The surface we are looking at is a largely hydrophobic patch, built from helices near a protein's C-terminus and a neighboring loop, with charged side chains at its rim. It belongs to a DUF3151 domain-containing protein from Corynebacterium hindlerae, and our binder is an antibody Fv.

Here is the target: MQLTPPPVHVPAFNSTDPYQCPGNPEAWALMAEQATDPLVKYAFARTGYHRGLDLLRANGWKGYGPVPASHAPNLGVLKAIAQLALAARAIGEDSEYDRCRALLSDCDNSVVGPLLG

And here is the starting binder: VH: EVQLQESGPSLVKPSQTLSLTCSVTGDSISRHFWSWIRKFPGNKLEYMGYIFSETLFDYHPSLKSRISITRDTSKNQYYLQLNSVTTEDTATYYCASYDGDVWGAGTTVTVSS VL: DIVLTQSPATLSVTPGDSVSLSCRASQSVSKDLHWYQQKSHESPRLLIKYASTRLSGIPSRFSGSGSGTDFTLSINSVETEDFGMYFCQQTYTGLSTFGGGTKLEIK

Here is the predicted structure of the unmutated complex.
Amino acid sequence: MQLTPPPVHVPAFNSTDPYQCPGNPEAWALMAEQATDPLVKYAFARTGYHRGLDLLRANGWKGYGPVPASHAPNLGVLKAIAQLALAARAIGEDSEYDRCRALLSDCDNSVVGPLLG
Amino acid sequence: EVQLQESGPSLVKPSQTLSLTCSVTGDSISRHFWSWIRKFPGNKLEYMGYIFSETLFDYHPSLKSRISITRDTSKNQYYLQLNSVTTEDTATYYCASYDGDVWGAGTTVTVSS
Amino acid sequence: DIVLTQSPATLSVTPGDSVSLSCRASQSVSKDLHWYQQKSHESPRLLIKYASTRLSGIPSRFSGSGSGTDFTLSINSVETEDFGMYFCQQTYTGLSTFGGGTKLEIK
């Protein structure tokens, strides 16, 4: 029998400037959100996604289970996952969109509608 | 246990601003998404909008020109402001969690001269 | 804007009857469709979330089914406390929408 993993809580960062805090998933999510070229947007979103998942694993994430937005620093990771879903759809990678949407829902279902809109 | 309670006027004159407060107990409002919903005479529900933070909120398209949803985390309250009301804004107004698990009791607002 | 169309507008039944309430979305909402009950002078009460997941404390006579655009709430053997309004709600988009409602009333 497998128990539900405990909620993951990532640490806060001091800046969303990727030159200051390149490990901050939210920094890259903001870059992706602001980019107008779909491939540039995808590149930034992929970076934020990678940084976000590394941060989750460093803080006890087992590849599934709660990452609640109620812990404010977690919202940056959730935004990074959402930006990859949006960027993937924009370049026609529908299977990647579906995977990212499912991952976001497993983390915190309450943010899926608002973040993917 | 999370509880929500609406407060505000029951009567507002046309062209005035309707202002309602939702007081939340049992958890911090900063941890969740919160909604305003209204029920018109005739049992029709309208989703008015949600707030999570000052940078993460949205409003029903038909209301965007005259609605504002805000929060005050120090008071654990969030607010509805609806400008330039008409008799068509007469409704029962509810605050609720975004996921629909918790609702206030509702407050009936009549817009009449 | 996603439109949810509920039918019928009114169901008149005798306690003990079984009924089905329909909700149809103007575009796919996946399984992000929820069912509420609202009795006179009460706040809405969530019955079913994500098309088919019954909330704790909701009687087993309530069940939900569907995905995409067509959804059904079923009530087996309606009881007198079940009369009232029933609404569907989608949360697939961040701005949720509600259906127009079905009134369940005694015949």

H: and L: mark heavy- and light-chain residues, numbered sequentially along each chain; target residues have no prefix. Every structure here is computed, and every effect comes from a model's assessment of the interface, with nothing measured. Each variant is compared with its parent, the best design so far.

At the outset, the heavy chain covers A69, S70, L75, S110, V111, P114 and L115, while the light chain meets R101, N109 and G113.

## Variant 1: three aromatics

H:Y50→W is not the only way to alter a ring, and here three become small residues: H:Y50→S + H:F52→G + L:Y92→S. The predicted effect is strongly unfavorable for binding. In the parent, H:Y50 rests on P114, H:F52 on A69 and L75, and L:Y92 on R101. The variant cannot be placed reliably. Lost packing surface is a plausible cause, though we cannot single out one mutation.

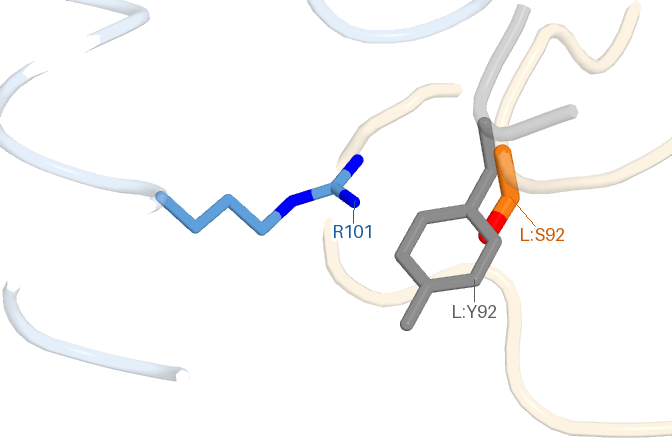
L:Y92→S beside R101, overlaid on the parent's pose, with the old side chain gray, the new one orange and target residues blue. These views use one predicted model apiece and draw its polar contacts as dashes; the text goes by what most predictions agree on, which may be fewer bonds.

## Variant 2: the central patch

With H:F33→W + H:L56→F + H:Y98→F, the complex is likely far looser than the parent's. H:F33 originally lies against S110, V111 and P114, H:L56 against L115, and H:Y98 against P114. No dependable pose emerges. Two side chains grow, so crowding is possible, but the third also loses a hydroxyl.

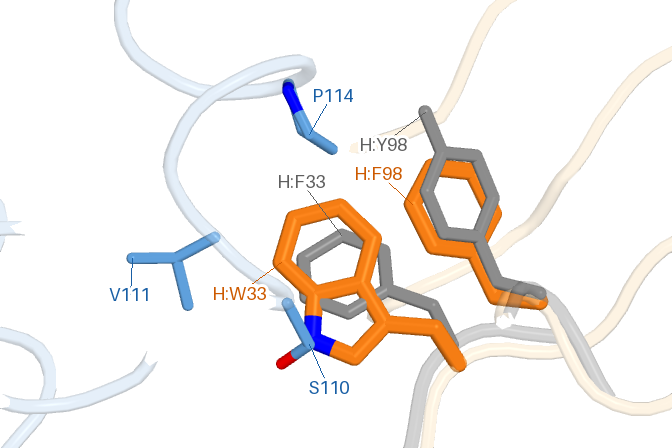
H:F33→W and H:Y98→F near S110, V111 and P114, overlaid on the parent's pose.

## Variant 3: CDR-H1

According to the prediction, H:F33→V makes the binder far better at holding the target. Valine keeps only the contact with P114, but look at its neighbors. H:Y50 gains a hydrogen bond to the P114 backbone, H:F52 reaches V111, and H:T55 hydrogen-bonds to K79. Meanwhile, H:R31 eases off S70 and L:Y50 off N109. The ring may have been keeping CDR-H2 from settling in. This becomes our parent.

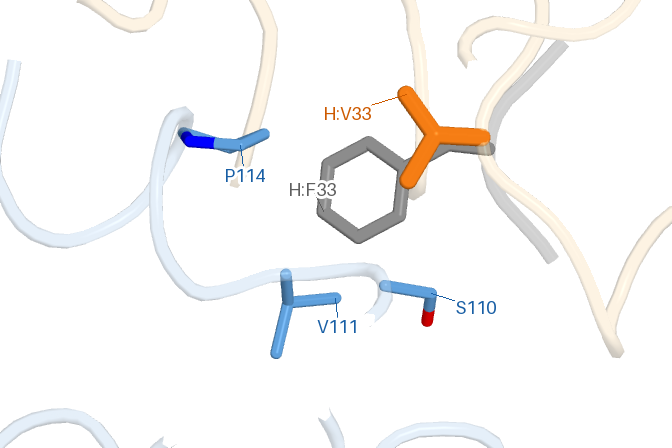
H:F33→V with S110, V111 and P114.

## Variant 4: CDR-L3

Next is L:T91→G, and its predicted effect on binding is neutral. Threonine only grazes G113, and glycine makes no lasting contact. Elsewhere, H:L56 picks up L75 while L:Y50 loses its hydrogen bond to N109. The threonine seems to contribute little, and the parent stays.

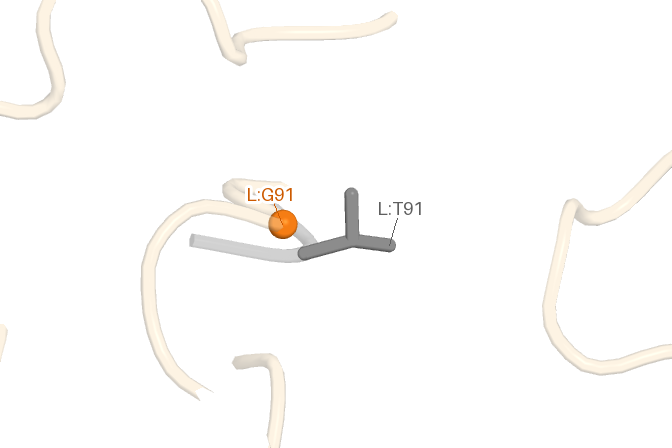
L:T91→G, with no target residue close enough to draw.

## Variant 5: CDR-H2

The complex bearing H:T55→H is likely looser than the parent's. Threonine hydrogen-bonds to K79; with histidine, the bond runs through the backbone instead. A small hydroxyl-bearing side chain may suit the space beside this lysine better than a ring.

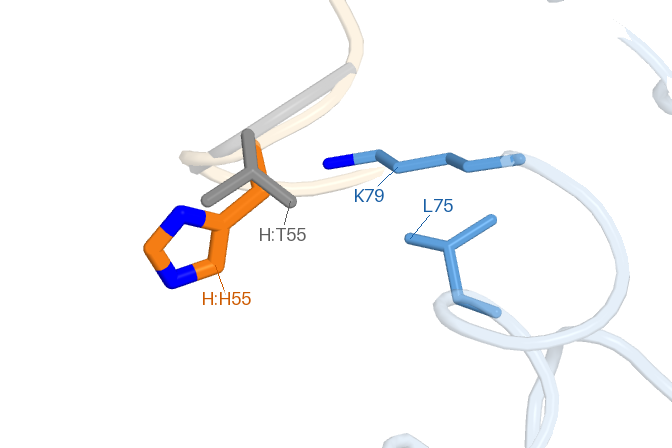
H:T55→H beside L75 and K79.

## Variant 6: CDR-H1 and CDR-L3

The model expects H:S30→T + H:V33→F + L:T91→S to leave the binder much worse at holding the target. In the parent, H:S30 and L:T91 only brush S70 and G113, while H:V33 sits on P114. The variant has no trustworthy pose. Since it reverses the mutation of variant 3, the returning phenylalanine is the natural suspect, though it is not isolated here.

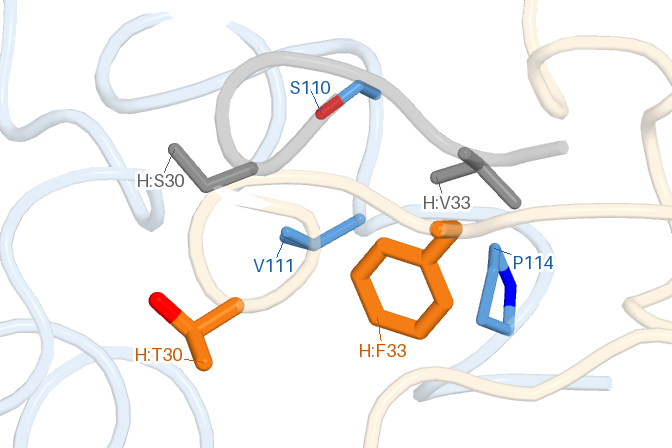
H:V33→F and H:S30→T, shown with S110, V111 and P114.

## Variant 7: beside K79

For H:T55→V, the computed effect is unfavorable for binding. Valine has nearly threonine's shape, with a methyl in place of the hydroxyl. The hydrogen bond to K79 disappears, leaving faint contact with L75 and K79. Together with the histidine result, this suggests a preference for something small and polar.

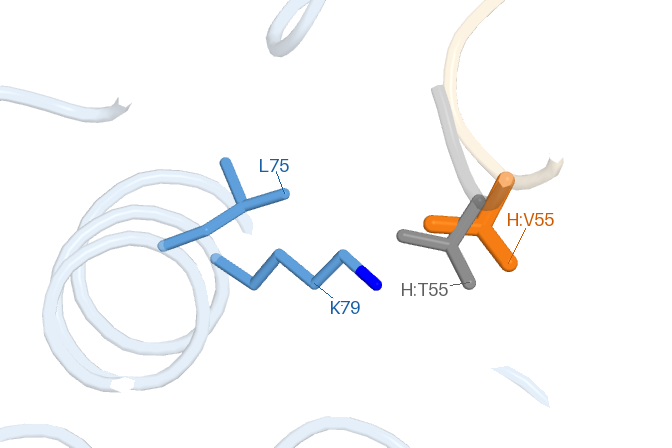
H:T55→V next to L75 and K79.

## Variant 8: CDR-L1

With L:D32→N, the complex is likely looser than the parent's. Aspartate forms a salt bridge with R101, whereas the uncharged asparagine bonds to the G117 backbone, and the pose shifts. L:Y50 now hydrogen-bonds to R101, H:Y98 meets G113, and H:L56 replaces H:F52 on L75. The hydrogen bonds from H:Y50 to P114 and H:T55 to K79 are lost. We can infer that the charge pair helps hold the whole binder in register.

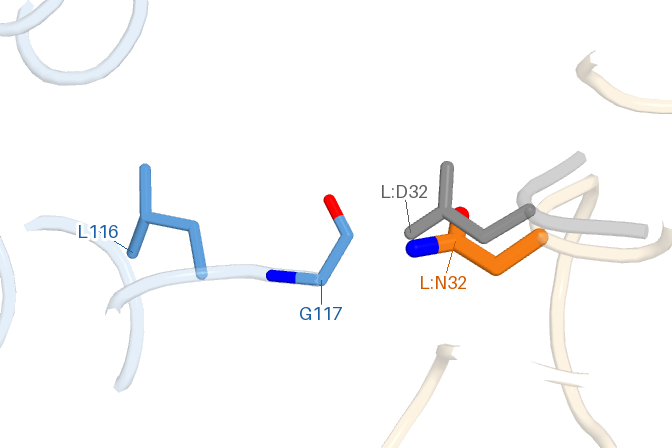
L:D32→N near L116 and G117, with the parent overlaid on the new pose.

## Variant 9: the heavy chain's edge

By prediction, H:S30→L makes the binder worse at holding the target. Serine and leucine both just skim S70, so the contacts do not explain the drop.

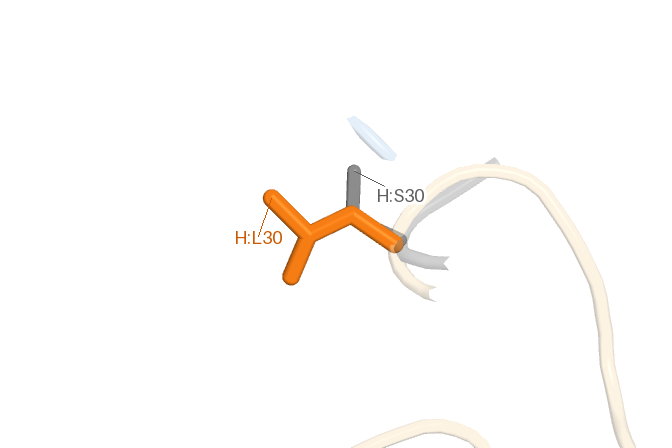
H:S30→L, with no target residue near enough to show.

## Variant 10: facing S70

Now H:R31→S, with a predicted effect that is neutral for binding. Either residue makes only glancing contact with S70, so arginine's length and charge appear dispensable. We keep the parent.

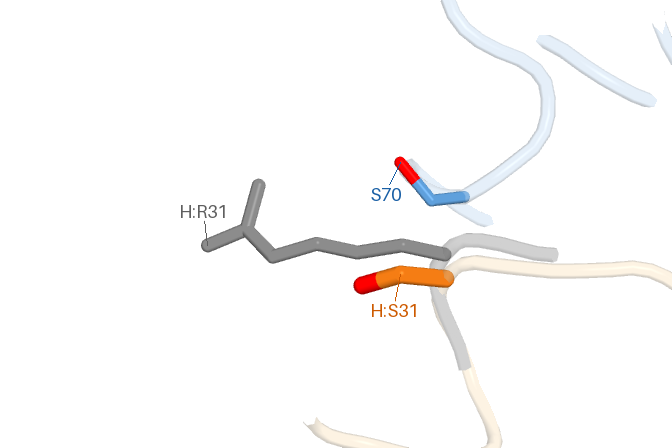
H:R31→S beside S70.

## Variant 11: both second CDRs

The complex carrying H:F52→V + H:L56→I + L:Y50→F is likely much looser than the parent's. There, H:F52 spans A69, L75 and V111, H:L56 covers V111, P114 and L115, and L:Y50 hydrogen-bonds to N109. The model cannot settle on a pose for the variant. Beta-branched replacements may cover the hydrophobic patch poorly, but we cannot separate that from the missing hydroxyl.

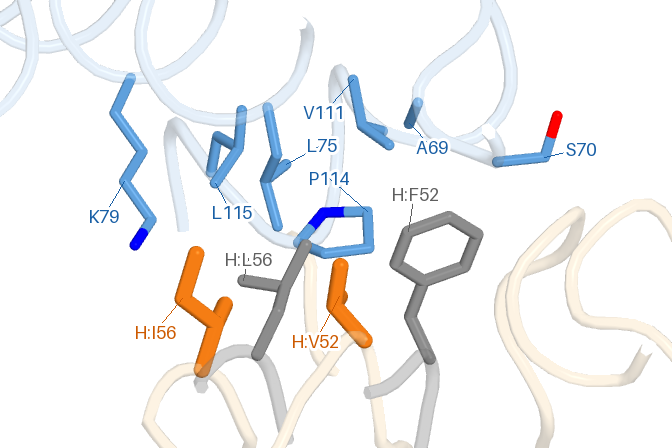
H:L56→I and H:F52→V with target residues including A69, L75, V111, P114 and L115.

## Variant 12: CDR-H1 and CDR-H2

According to the model, H:S30→A + H:R31→E + H:Y50→W makes the binder far worse at holding the target. Positions 30 and 31 give up their light touch on S70, and the glutamate grazes S110. Tryptophan still lies on P114 but lacks tyrosine's hydrogen bond to its backbone. H:T55 loses K79, H:F52 loses L75, and H:L56 trades P114 for L75. The larger ring may unsettle CDR-H2, although its companions could contribute.

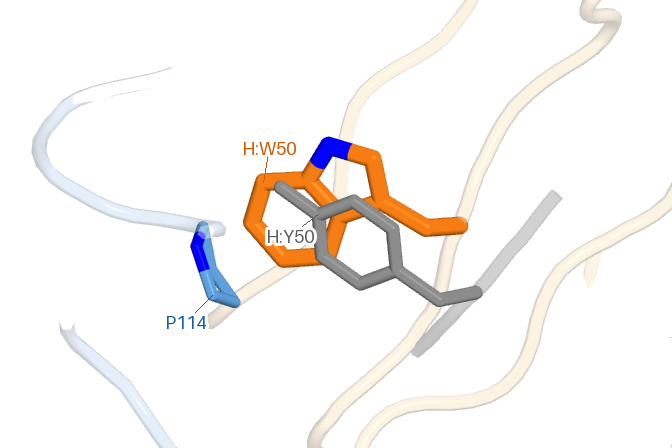
H:Y50→W against P114.

## Variant 13: across the site

For H:S30→W + H:F52→M + L:D32→S, the predicted effect is heavily unfavorable for binding, and no reliable pose is found. A bulky ring replaces the serine near S70, a flexible chain replaces the ring on A69, L75 and V111, and R101 loses its acidic partner. Any of these could matter; removing that charge was already costly in variant 8.

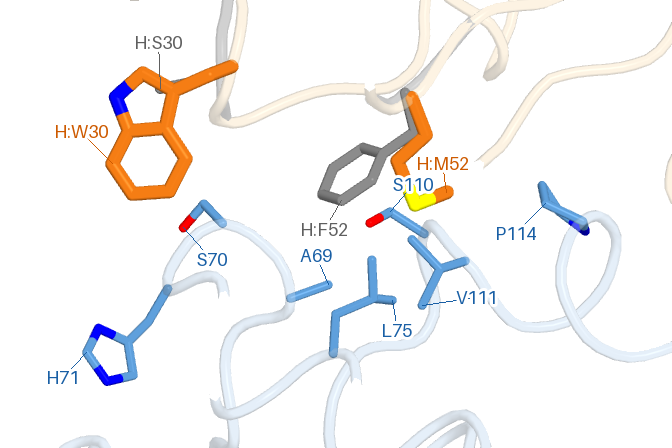
H:F52→M and H:S30→W near A69, S70, L75 and V111, overlaid on the parent's pose.

## Variant 14: the loop at S70

With H:R31→T, the complex is likely about as tight as the parent's. Threonine sits more snugly against S70 than arginine does, yet that extra contact brings no evident benefit. The parent stands.

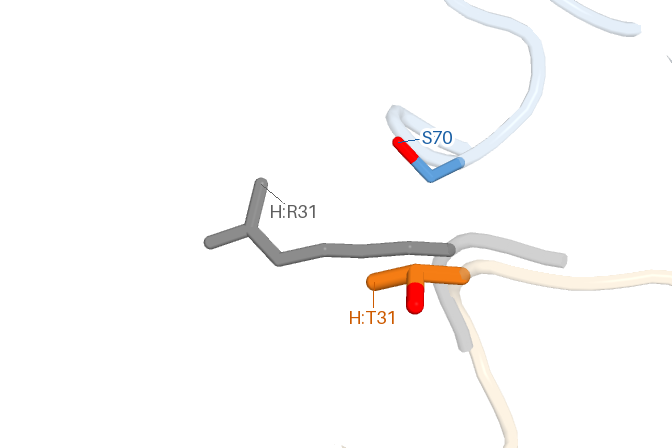
H:R31→T against S70.

## Variant 15: over P114

The prediction is that H:V33→Y makes the binder far worse at holding the target. Valine rests on P114, while tyrosine yields no credible pose. Phenylalanine, tryptophan and tyrosine have now all appeared here in poorer designs, which suggests too little room for an aromatic ring.

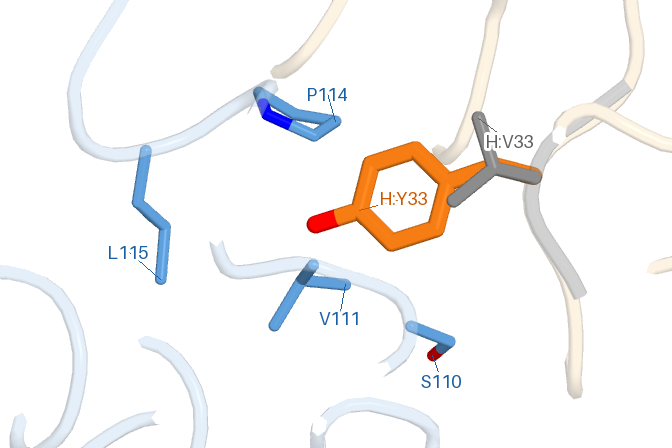
H:V33→Y near S110, V111, P114 and L115, overlaid on the parent's pose.

## Variant 16: near A69 and S70

For H:R31→G, the predicted effect is favorable for binding. Arginine skims S70, and glycine skims both A69 and S70. The hydrogen bond from H:T55 to K79 is lost, so it is apparently not essential. These contacts hardly explain the gain. Since serine and threonine were neutral, glycine's backbone freedom or its lack of a side chain may be what helps. This is the new parent.

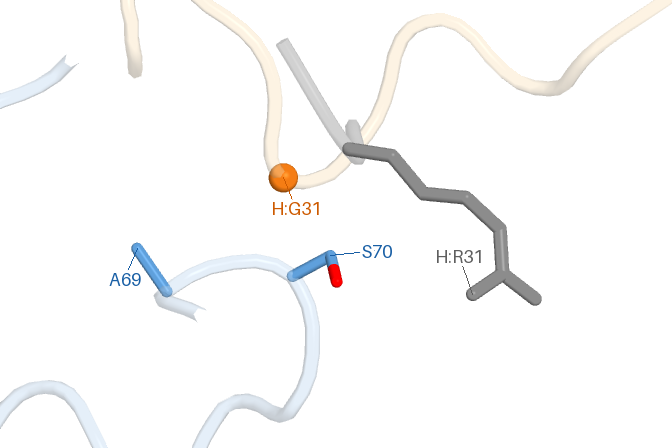
H:R31→G beside A69 and S70, with the parent overlaid on the new pose.

## Variant 17: the periphery

The complex bearing H:D101→E + L:Y50→S + L:S96→L is likely tighter than the parent's. L:Y50 lies against N109 and hydrogen-bonds to it, and serine gives up both interactions. Neither H:101, in CDR-H3, nor L:96, in CDR-L3, holds a steady target contact before or after. The contacts do not account for the gain, and no single mutation can take credit. All three are carried forward.

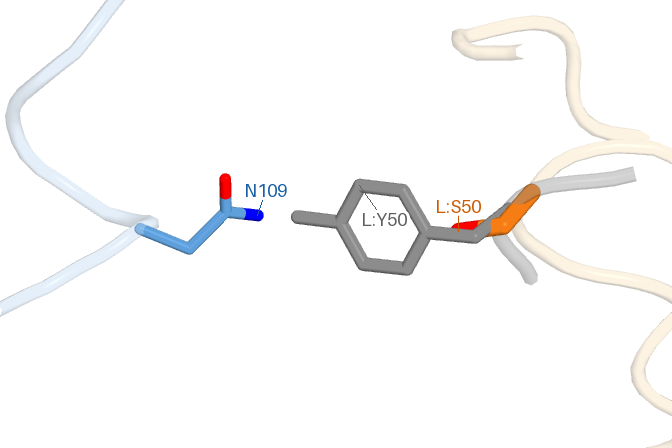
L:Y50→S near N109.

## What this target wants

Variant 17 is our best design, predicted to bind far better than the start, with a confidently modelled interface. It carries H:R31→G + H:F33→V + H:D101→E + L:Y50→S + L:S96→L.

Here is its sequence: VH: EVQLQESGPSLVKPSQTLSLTCSVTGDSISGHVWSWIRKFPGNKLEYMGYIFSETLFDYHPSLKSRISITRDTSKNQYYLQLNSVTTEDTATYYCASYDGEVWGAGTTVTVSS VL: DIVLTQSPATLSVTPGDSVSLSCRASQSVSKDLHWYQQKSHESPRLLIKSASTRLSGIPSRFSGSGSGTDFTLSINSVETEDFGMYFCQQTYTGLLTFGGGTKLEIK

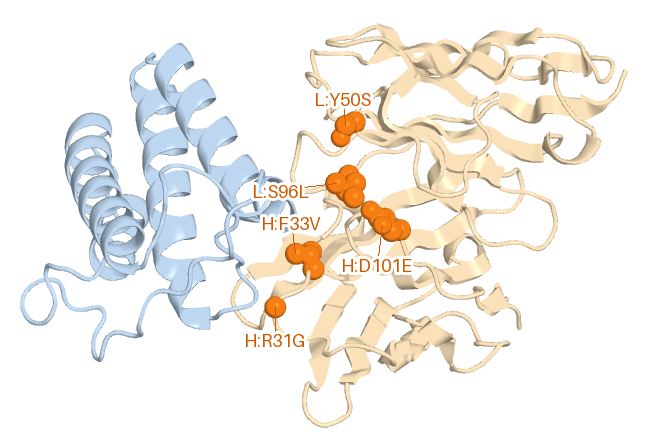
The whole final complex, with the target pale blue, the binder pale orange and side chains that differ from the start as orange spheres.

The predictions favor a close hydrophobic fit around P114, with a compact valine at H:33 alongside H:Y50, H:L56 and H:Y98. H:F52 spreads its ring over A69, L75 and V111, and H:L56 also covers L115. Apart from H:33, these positions were changed only in combinations, so their individual needs are less certain.

On the light chain, the predictions favor an acid at L:32 to pair with R101. L:Y92 adds packing and a backbone hydrogen bond to that arginine, and L:G94 bonds backbone to backbone with G117. At the rim, they favor glycine at H:31 and threonine at H:55, while contact with N109 appears optional.

They argue against an aromatic at H:33, neutralizing L:D32, leucine at H:30, histidine or valine at H:55, and reshaping several central side chains at once.